Interviewer: The target is a DUF6876 domain-containing protein from Chryseobacterium.

Target sequence: MTKRIKRRNSANELYDNYTFPQKLIQYRNGIHITEGIYDIVHNENFSQIIDIICRHKKNFEVEIWKFSRQHENRFTLMASNTLNIPFLKLENIEADFYFDDLILIKKNRLICLPIEENLY

Starting minibinder: QSIQERALEYFEDELMPKVLEAFAKLEGIDLDDIDNYSKIFLSINFNKGGTYTFYIYRRREDDPDKVNIFKFKVKDDKVEFIEKTEQ

Predicted structure:
Amino acid sequence: MTKRIKRRNSANELYDNYTFPQKLIQYRNGIHITEGIYDIVHNENFSQIIDIICRHKKNFEVEIWKFSRQHENRFTLMASNTLNIPFLKLENIEADFYFDDLILIKKNRLICLPIEENLY
Amino acid sequence: QSIQERALEYFEDELMPKVLEAFAKLEGIDLDDIDNYSKIFLSINFNKGGTYTFYIYRRREDDPDKVNIFKFKVKDDKVEFIEKTEQ
């Protein structure tokens, strides 16, 4: 393919300084969040999406949650296990989020960034 | 509680039992056995006026690496089987 398309601006690529374990932060429904998730909630107005993830029933031991821009201020939230077996897709979510995408991991009652996964 | 969170509760509490019952009847299986062979993928589009899509993945007995995918559409609390495809 020779056509170049707009490169996506991933939050994971900019939120990449979380390489040492820190004290986990209790969030809601018995779920903790890492420093990276806390910073994204605070800096990027992301609490609506984290709240959805916390409230949704557990489907797999390790869940991959992907938040992706469709267009303008409309986003898709997709959830799957580590083998890409999906269990949830929400489309046309209105959100005020700067980046084009963000991948999160939920396991062991913890929500974290991929770079943080092996620290806890 | 957000609009998205309320929609998920409605799906899980009200619509999913109806979809599972329709699927069990379609496939001639016991409702109690569904979780052994099937996974449910829920797709919601918030701008489509109450139309919801359920996908049920059922592993094939003749090849565990293949799945049949059953698509159901729900509108106004009515469940409609749309299609069966393979993956």

Designer: Every structure and binding outcome here is computed, not measured.

Interviewer: What is expected of binder mutations K39E, L42P and Y57M, relative to the start?

Designer: Binding is likely impaired, and the model cannot place this candidate reliably. Binder Leu42 originally makes backbone hydrogen bonds with target Phe87 and Lys89. Proline lacks an amide hydrogen and could break that strand pairing, though the other mutations may contribute. The start remains the template, meaning the best design so far.

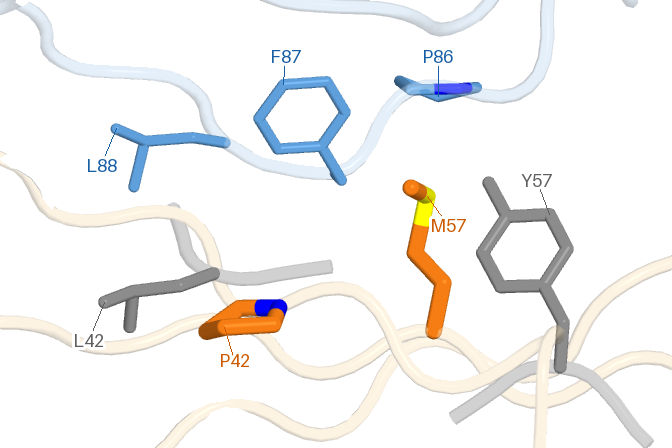
L42P and Y57M with target Pro86, Phe87 and Leu88, showing old side chains in gray, new ones in orange and target residues in blue. Throughout, dashed lines are the polar contacts of just the one model drawn; some don't hold up in repeat predictions, and the text doesn't count them.

Interviewer: Does the design bind worse after Q1M, Q4E and N47L?

Designer: No, it is predicted to bind better, and becomes the template. Binder Met1 rests against target Arg55, which glutamine only grazed. Glu4, in the binder's first helix, keeps contact with target Ile52, reaches Ile93 and hydrogen-bonds to Gln48. Leu47 still touches target Asn92 but loses asparagine's hydrogen bond. The added contacts plausibly help, though no mutation is tested alone.

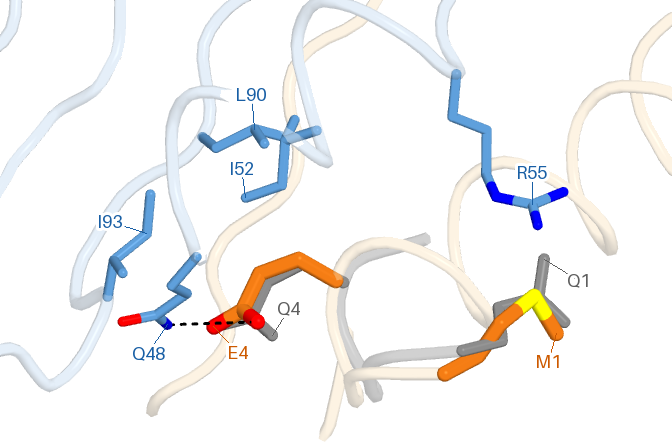
Q4E and Q1M with target Gln48, Ile52, Arg55 and Ile93.

Interviewer: Is the E12Y, N45D candidate worse than the template?

Designer: No, it is modelled as far better, and both mutations carry forward. Binder Glu12 touched target Lys57, whereas tyrosine lies against both His56 and Lys57 and hydrogen-bonds to the Lys57 backbone. A broad ring with a polar tip seems to suit this loop. Binder Asp45 keeps the hydrogen bond to target Asn92, despite bringing negative charge near Glu91. Their contributions cannot be separated.

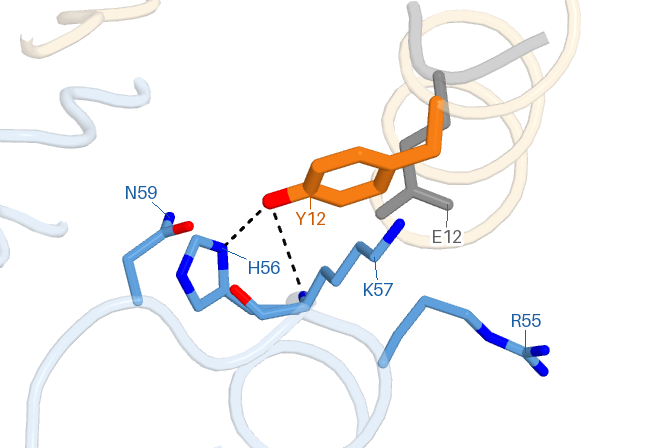
E12Y with target Arg55, His56, Lys57 and Asn59.

Interviewer: What is the expected outcome of Y12Q, D45Y and L47N?

Designer: Binding is likely much impaired, and the binder shifts. Its Gln12 contacts target Ile52 instead of the His56 loop, Tyr45 loses the hydrogen bond to target Asn92, and Asn47 has no lasting partner. Binder Glu4 also loses its hold. Removing the ring at 12 may release an anchor, but the other mutations could share the blame.

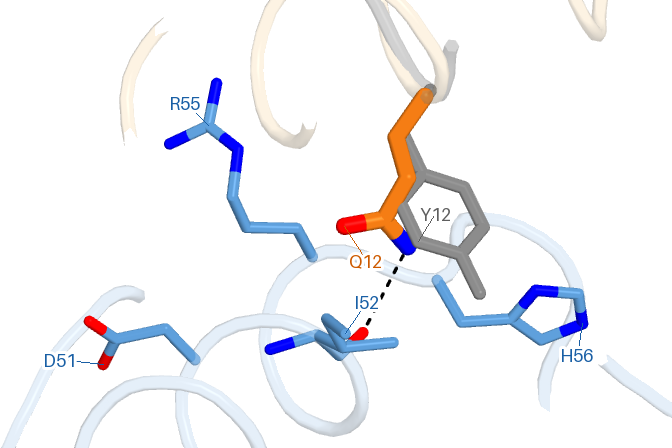
Y12Q with target Asp51, Ile52, Arg55 and His56, the old binder superimposed on the new pose.

Interviewer: Does it bind worse after Y37V?

Designer: No, predicted binding is about the same, so the template stays. Neither residue at this position, in the binder's second helix, steadily touches the target.

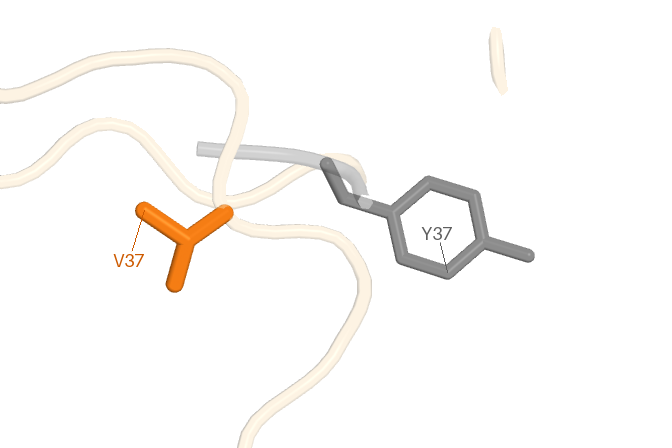
Y37V, with no target residue close enough to draw.

Interviewer: Is the M1T, F41N candidate a poorer binder?

Designer: Yes, far poorer in the prediction. Phe41, on the binder's first strand, spans target Pro86, Phe87, Leu88 and Lys89, while the smaller, polar asparagine reaches only Pro86 and Phe87. Binder Thr1 merely brushes target Arg55. Lost packing at either site could explain the drop.

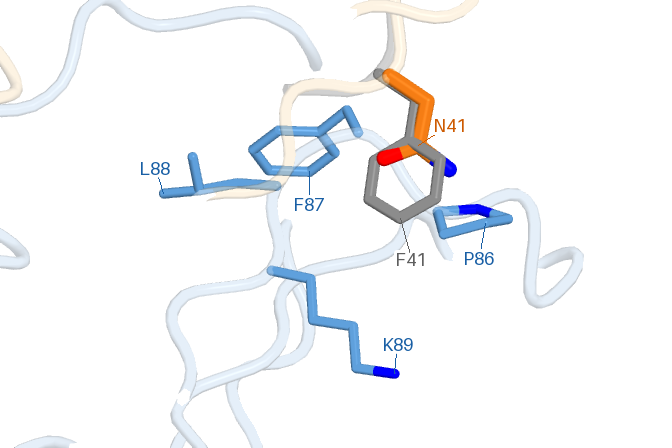
F41N with target Pro86, Phe87, Leu88 and Lys89.

Interviewer: What is the forecast for L42F, I44K and F46W?

Designer: Binding is likely much weaker, with no dependable placement. In the template, these binder residues pair their backbones with the target strand and rest their side chains on its Leu88 and Leu90. Larger rings may crowd that pairing, and lysine brings charge to a greasy surface.

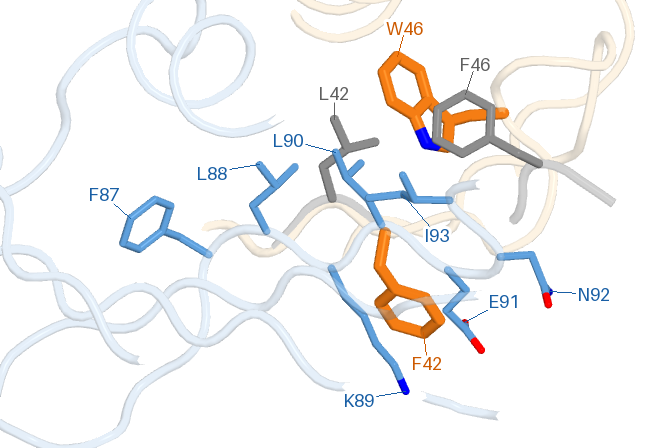
L42F and F46W overlaid on the earlier pose, with target residues Phe87 through Ile93.

Interviewer: Is binding worse after M16Q?

Designer: No, it is computed to be about the same. Position 16 is on the binder's first helix, but neither side chain engages the target steadily. Methionine stays.

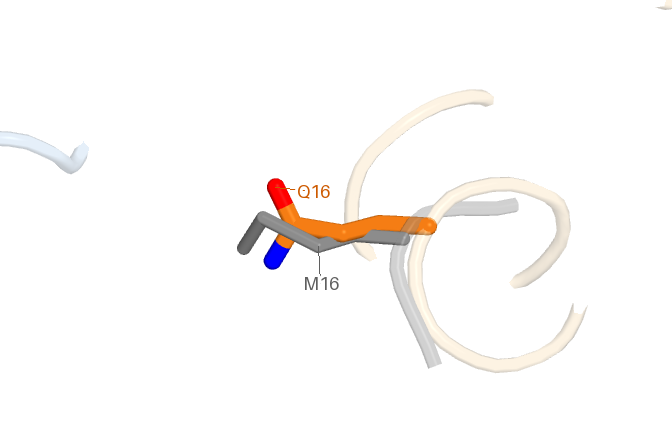
M16Q, with no target residue within drawing distance.

Interviewer: Is the G50V candidate worse than the template?

Designer: No, it is predicted to be better, and becomes the template. This binder loop position has no stable target contact before or after, so direct contacts don't explain the gain. Elsewhere, binder Ser43 gains a hydrogen bond to target Glu91, while binder Asp45 and Leu47 lose some packing. Valine might restrict the loop, but that is conjecture.

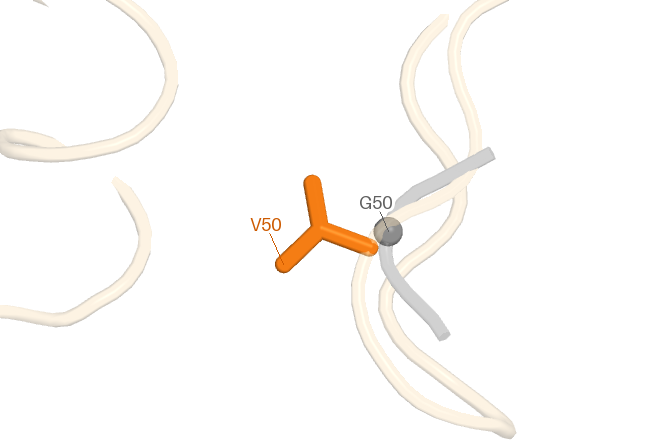
G50V, with no target residue near enough to show.

Interviewer: What is expected of M16Q on this template?

Designer: Binding is likely comparable again. Neither residue holds on to the target, and the mutation is not kept.

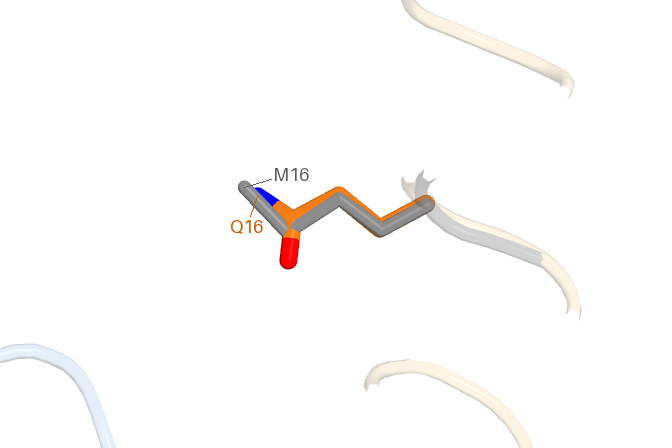
M16Q, again with no target residue close enough to draw.

Interviewer: Does the design bind worse after L8R?

Designer: Yes, it is predicted to bind far worse. Binder Leu8 nestles against target His56 and Leu88, and arginine retains only His56. Nearby, binder Met1 loses target Arg55, and binder Glu5 loses its salt bridge to target Arg28. A long, positive side chain probably fits poorly in this partly hydrophobic spot bordered by basic residues.

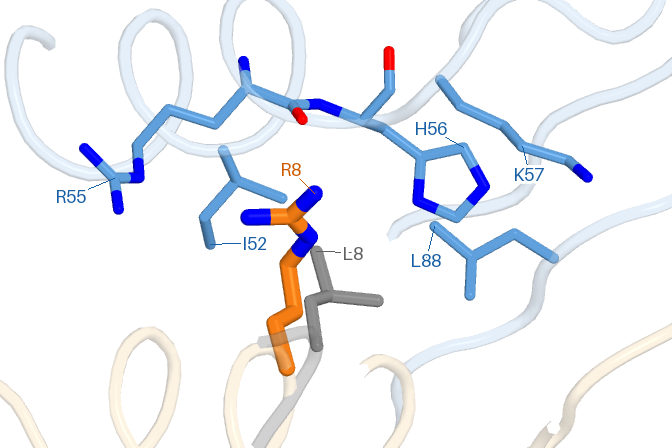
L8R with target Ile52, Arg55, His56, Lys57 and Leu88.

Interviewer: Is the K39R candidate worse?

Designer: No, it is modelled as equivalent, so lysine stays. Arginine, on the binder's first strand, keeps the charge and reaches target Ile85, but that extra contact brings no clear benefit.

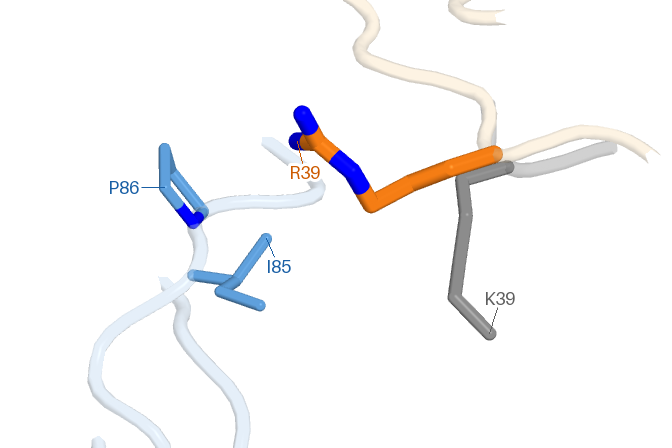
K39R with target Ile85 and Pro86.

Interviewer: How is L47D expected to fare?

Designer: Binding is likely comparable. Leucine and aspartate both lean on target Asn92, suggesting this binder loop position does not need a hydrophobic residue. The template keeps leucine.

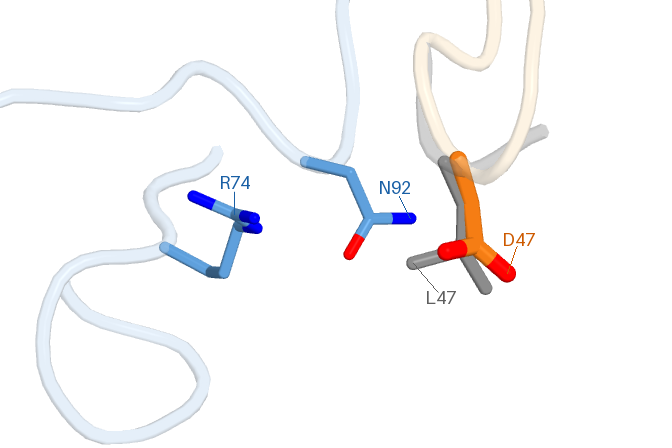
L47D with target Arg74 and Asn92.

Interviewer: Does binding suffer after F54Y?

Designer: No, the prediction is about the same. Neither ring, on the binder's second strand, makes a lasting target contact. Phenylalanine stays.

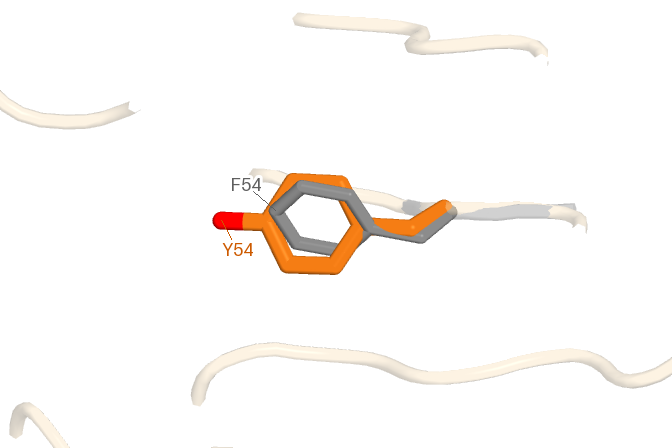
F54Y, with no target residue near enough to show.

Interviewer: Is the F41M, I44Y, F46T candidate worse than the template?

Designer: Yes, it is computed to be far worse, and its position on the target is uncertain. It removes the binder's Phe41 ring and changes both Ile44 and Phe46, which cover target Leu90. Tyrosine may be too bulky and threonine too small, though neither is tested alone.

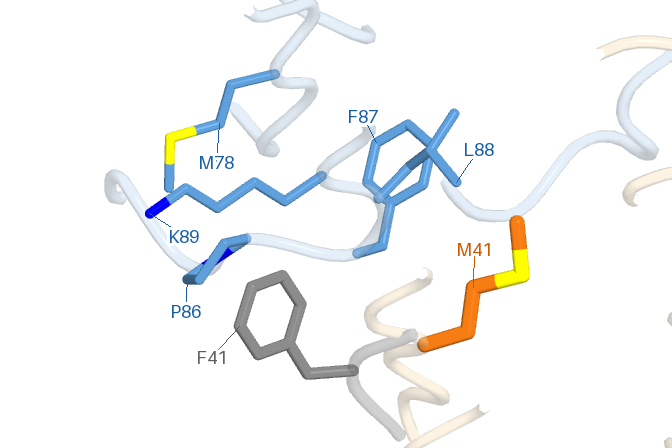
F41M with target Met78 and Pro86 through Lys89.

Interviewer: What is the expected effect of E4Q, E5K and L47K?

Designer: Binding is likely greatly impaired. Binder Glu5 forms salt bridges with target Arg28 and Arg55, whereas lysine loses both and puts positive charge beside Arg28. Binder Gln4 loses target Gln48 and Ile52, while Lys47 still touches target Asn92. The charge reversal is a plausible cause, but it is not isolated.

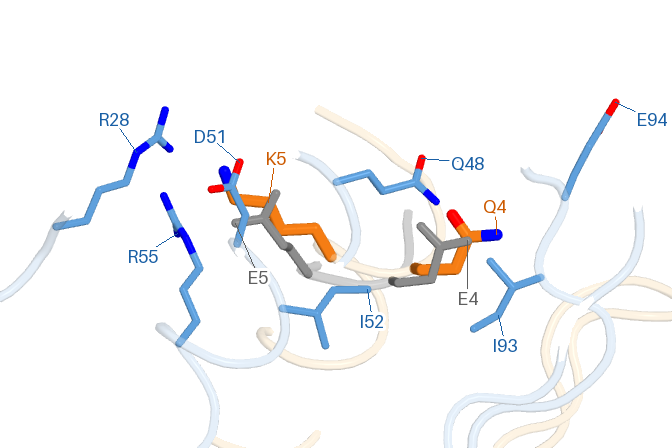
E4Q and E5K with target Arg28, Gln48, Ile52, Arg55 and Ile93.

Interviewer: Does it bind worse after M16Q and I69V?

Designer: No, predicted binding is about the same, and neither is kept. Like position 16, position 69 on the binder's third strand has no steady target partner either way.

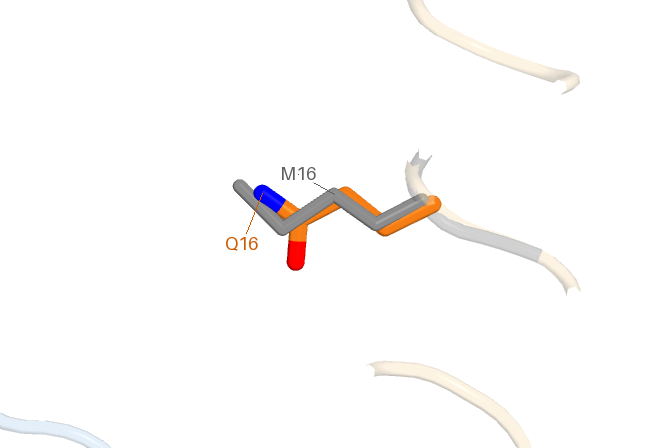
M16Q, with no target residue in drawing range.

Interviewer: Is the S2L candidate worse?

Designer: No, it is modelled as equivalent. Binder Ser2 grazes target Ile52, while leucine lies against target Gln48. That contact near the chain's end apparently adds little, and serine stays.

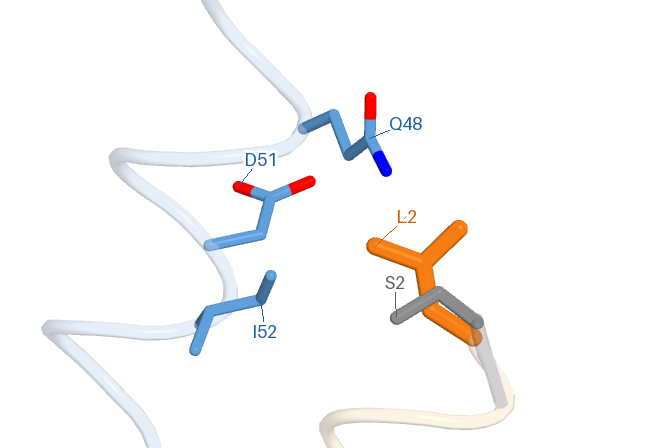
S2L with target Gln48, Asp51 and Ile52.

Interviewer: What is expected from I40F and L42V?

Designer: Binding is likely comparable, so the template stands. Binder position 40 only skims the target with either residue. Val42 preserves the backbone hydrogen bonds to target Phe87 and Lys89 and the contact with Leu88, consistent with valine being hydrophobic and well suited to strands.

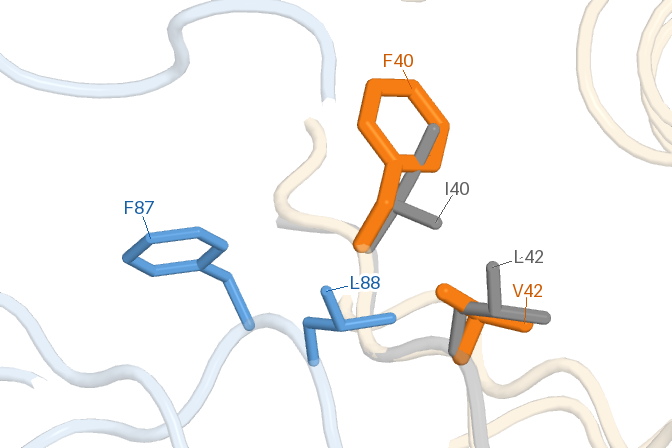
L42V and I40F with target Phe87 and Leu88.

Interviewer: Which design is best overall?

Designer: The one carrying Q1M, Q4E, E12Y, N45D, N47L and G50V. It is predicted to bind far better than the start, with a confidently modelled interface.

Final sequence: MSIEERALEYFYDELMPKVLEAFAKLEGIDLDDIDNYSKIFLSIDFLKGVTYTFYIYRRREDDPDKVNIFKFKVKDDKVEFIEKTEQ

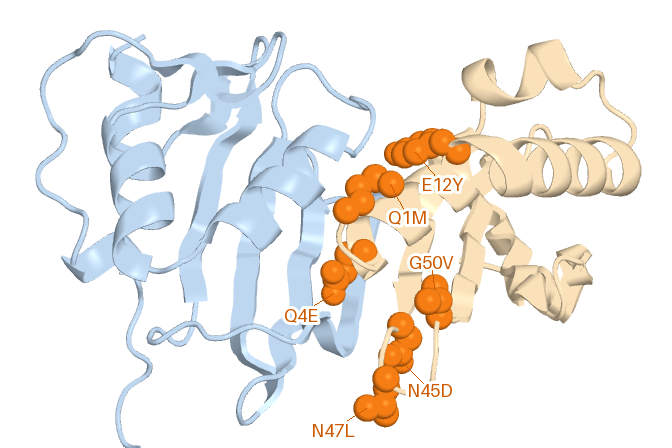
The final complex, with the target pale blue, the binder pale orange and side chains that differ from the start as orange spheres.

Interviewer: What does this target want from a binder?

Designer: The predictions favor a strand and a helix working together. Binder positions 42, 44 and 46 pair their backbones with target Phe87, Lys89 and Glu91. Favored side chains there are hydrophobic: leucine or valine at 42 against target Leu88, and Ile44 and Phe46 against target Leu90, with binder Phe41 alongside. Polar binder residues Ser43 and Asp45 hydrogen-bond to target Glu91 and Asn92.

On the binder's helix, they favor Glu4 facing target Gln48, acidic Glu5 between target Arg28 and Arg55, hydrophobic Leu8 against target His56 and Leu88, and aromatic Tyr12 on the target's His56 and Lys57. Just before the helix, Met1 covers target Arg55. Several of these preferences rest on grouped mutations. Binder Val50 appears to help indirectly, while positions 2, 16, 37, 40, 54 and 69 tolerate the substitutions tried.

The predictions argue against arginine at 8 and, less directly, against positive charge at 5, smaller polar residues at 12 or 41, and proline, charge or extra bulk at the strand-pairing positions.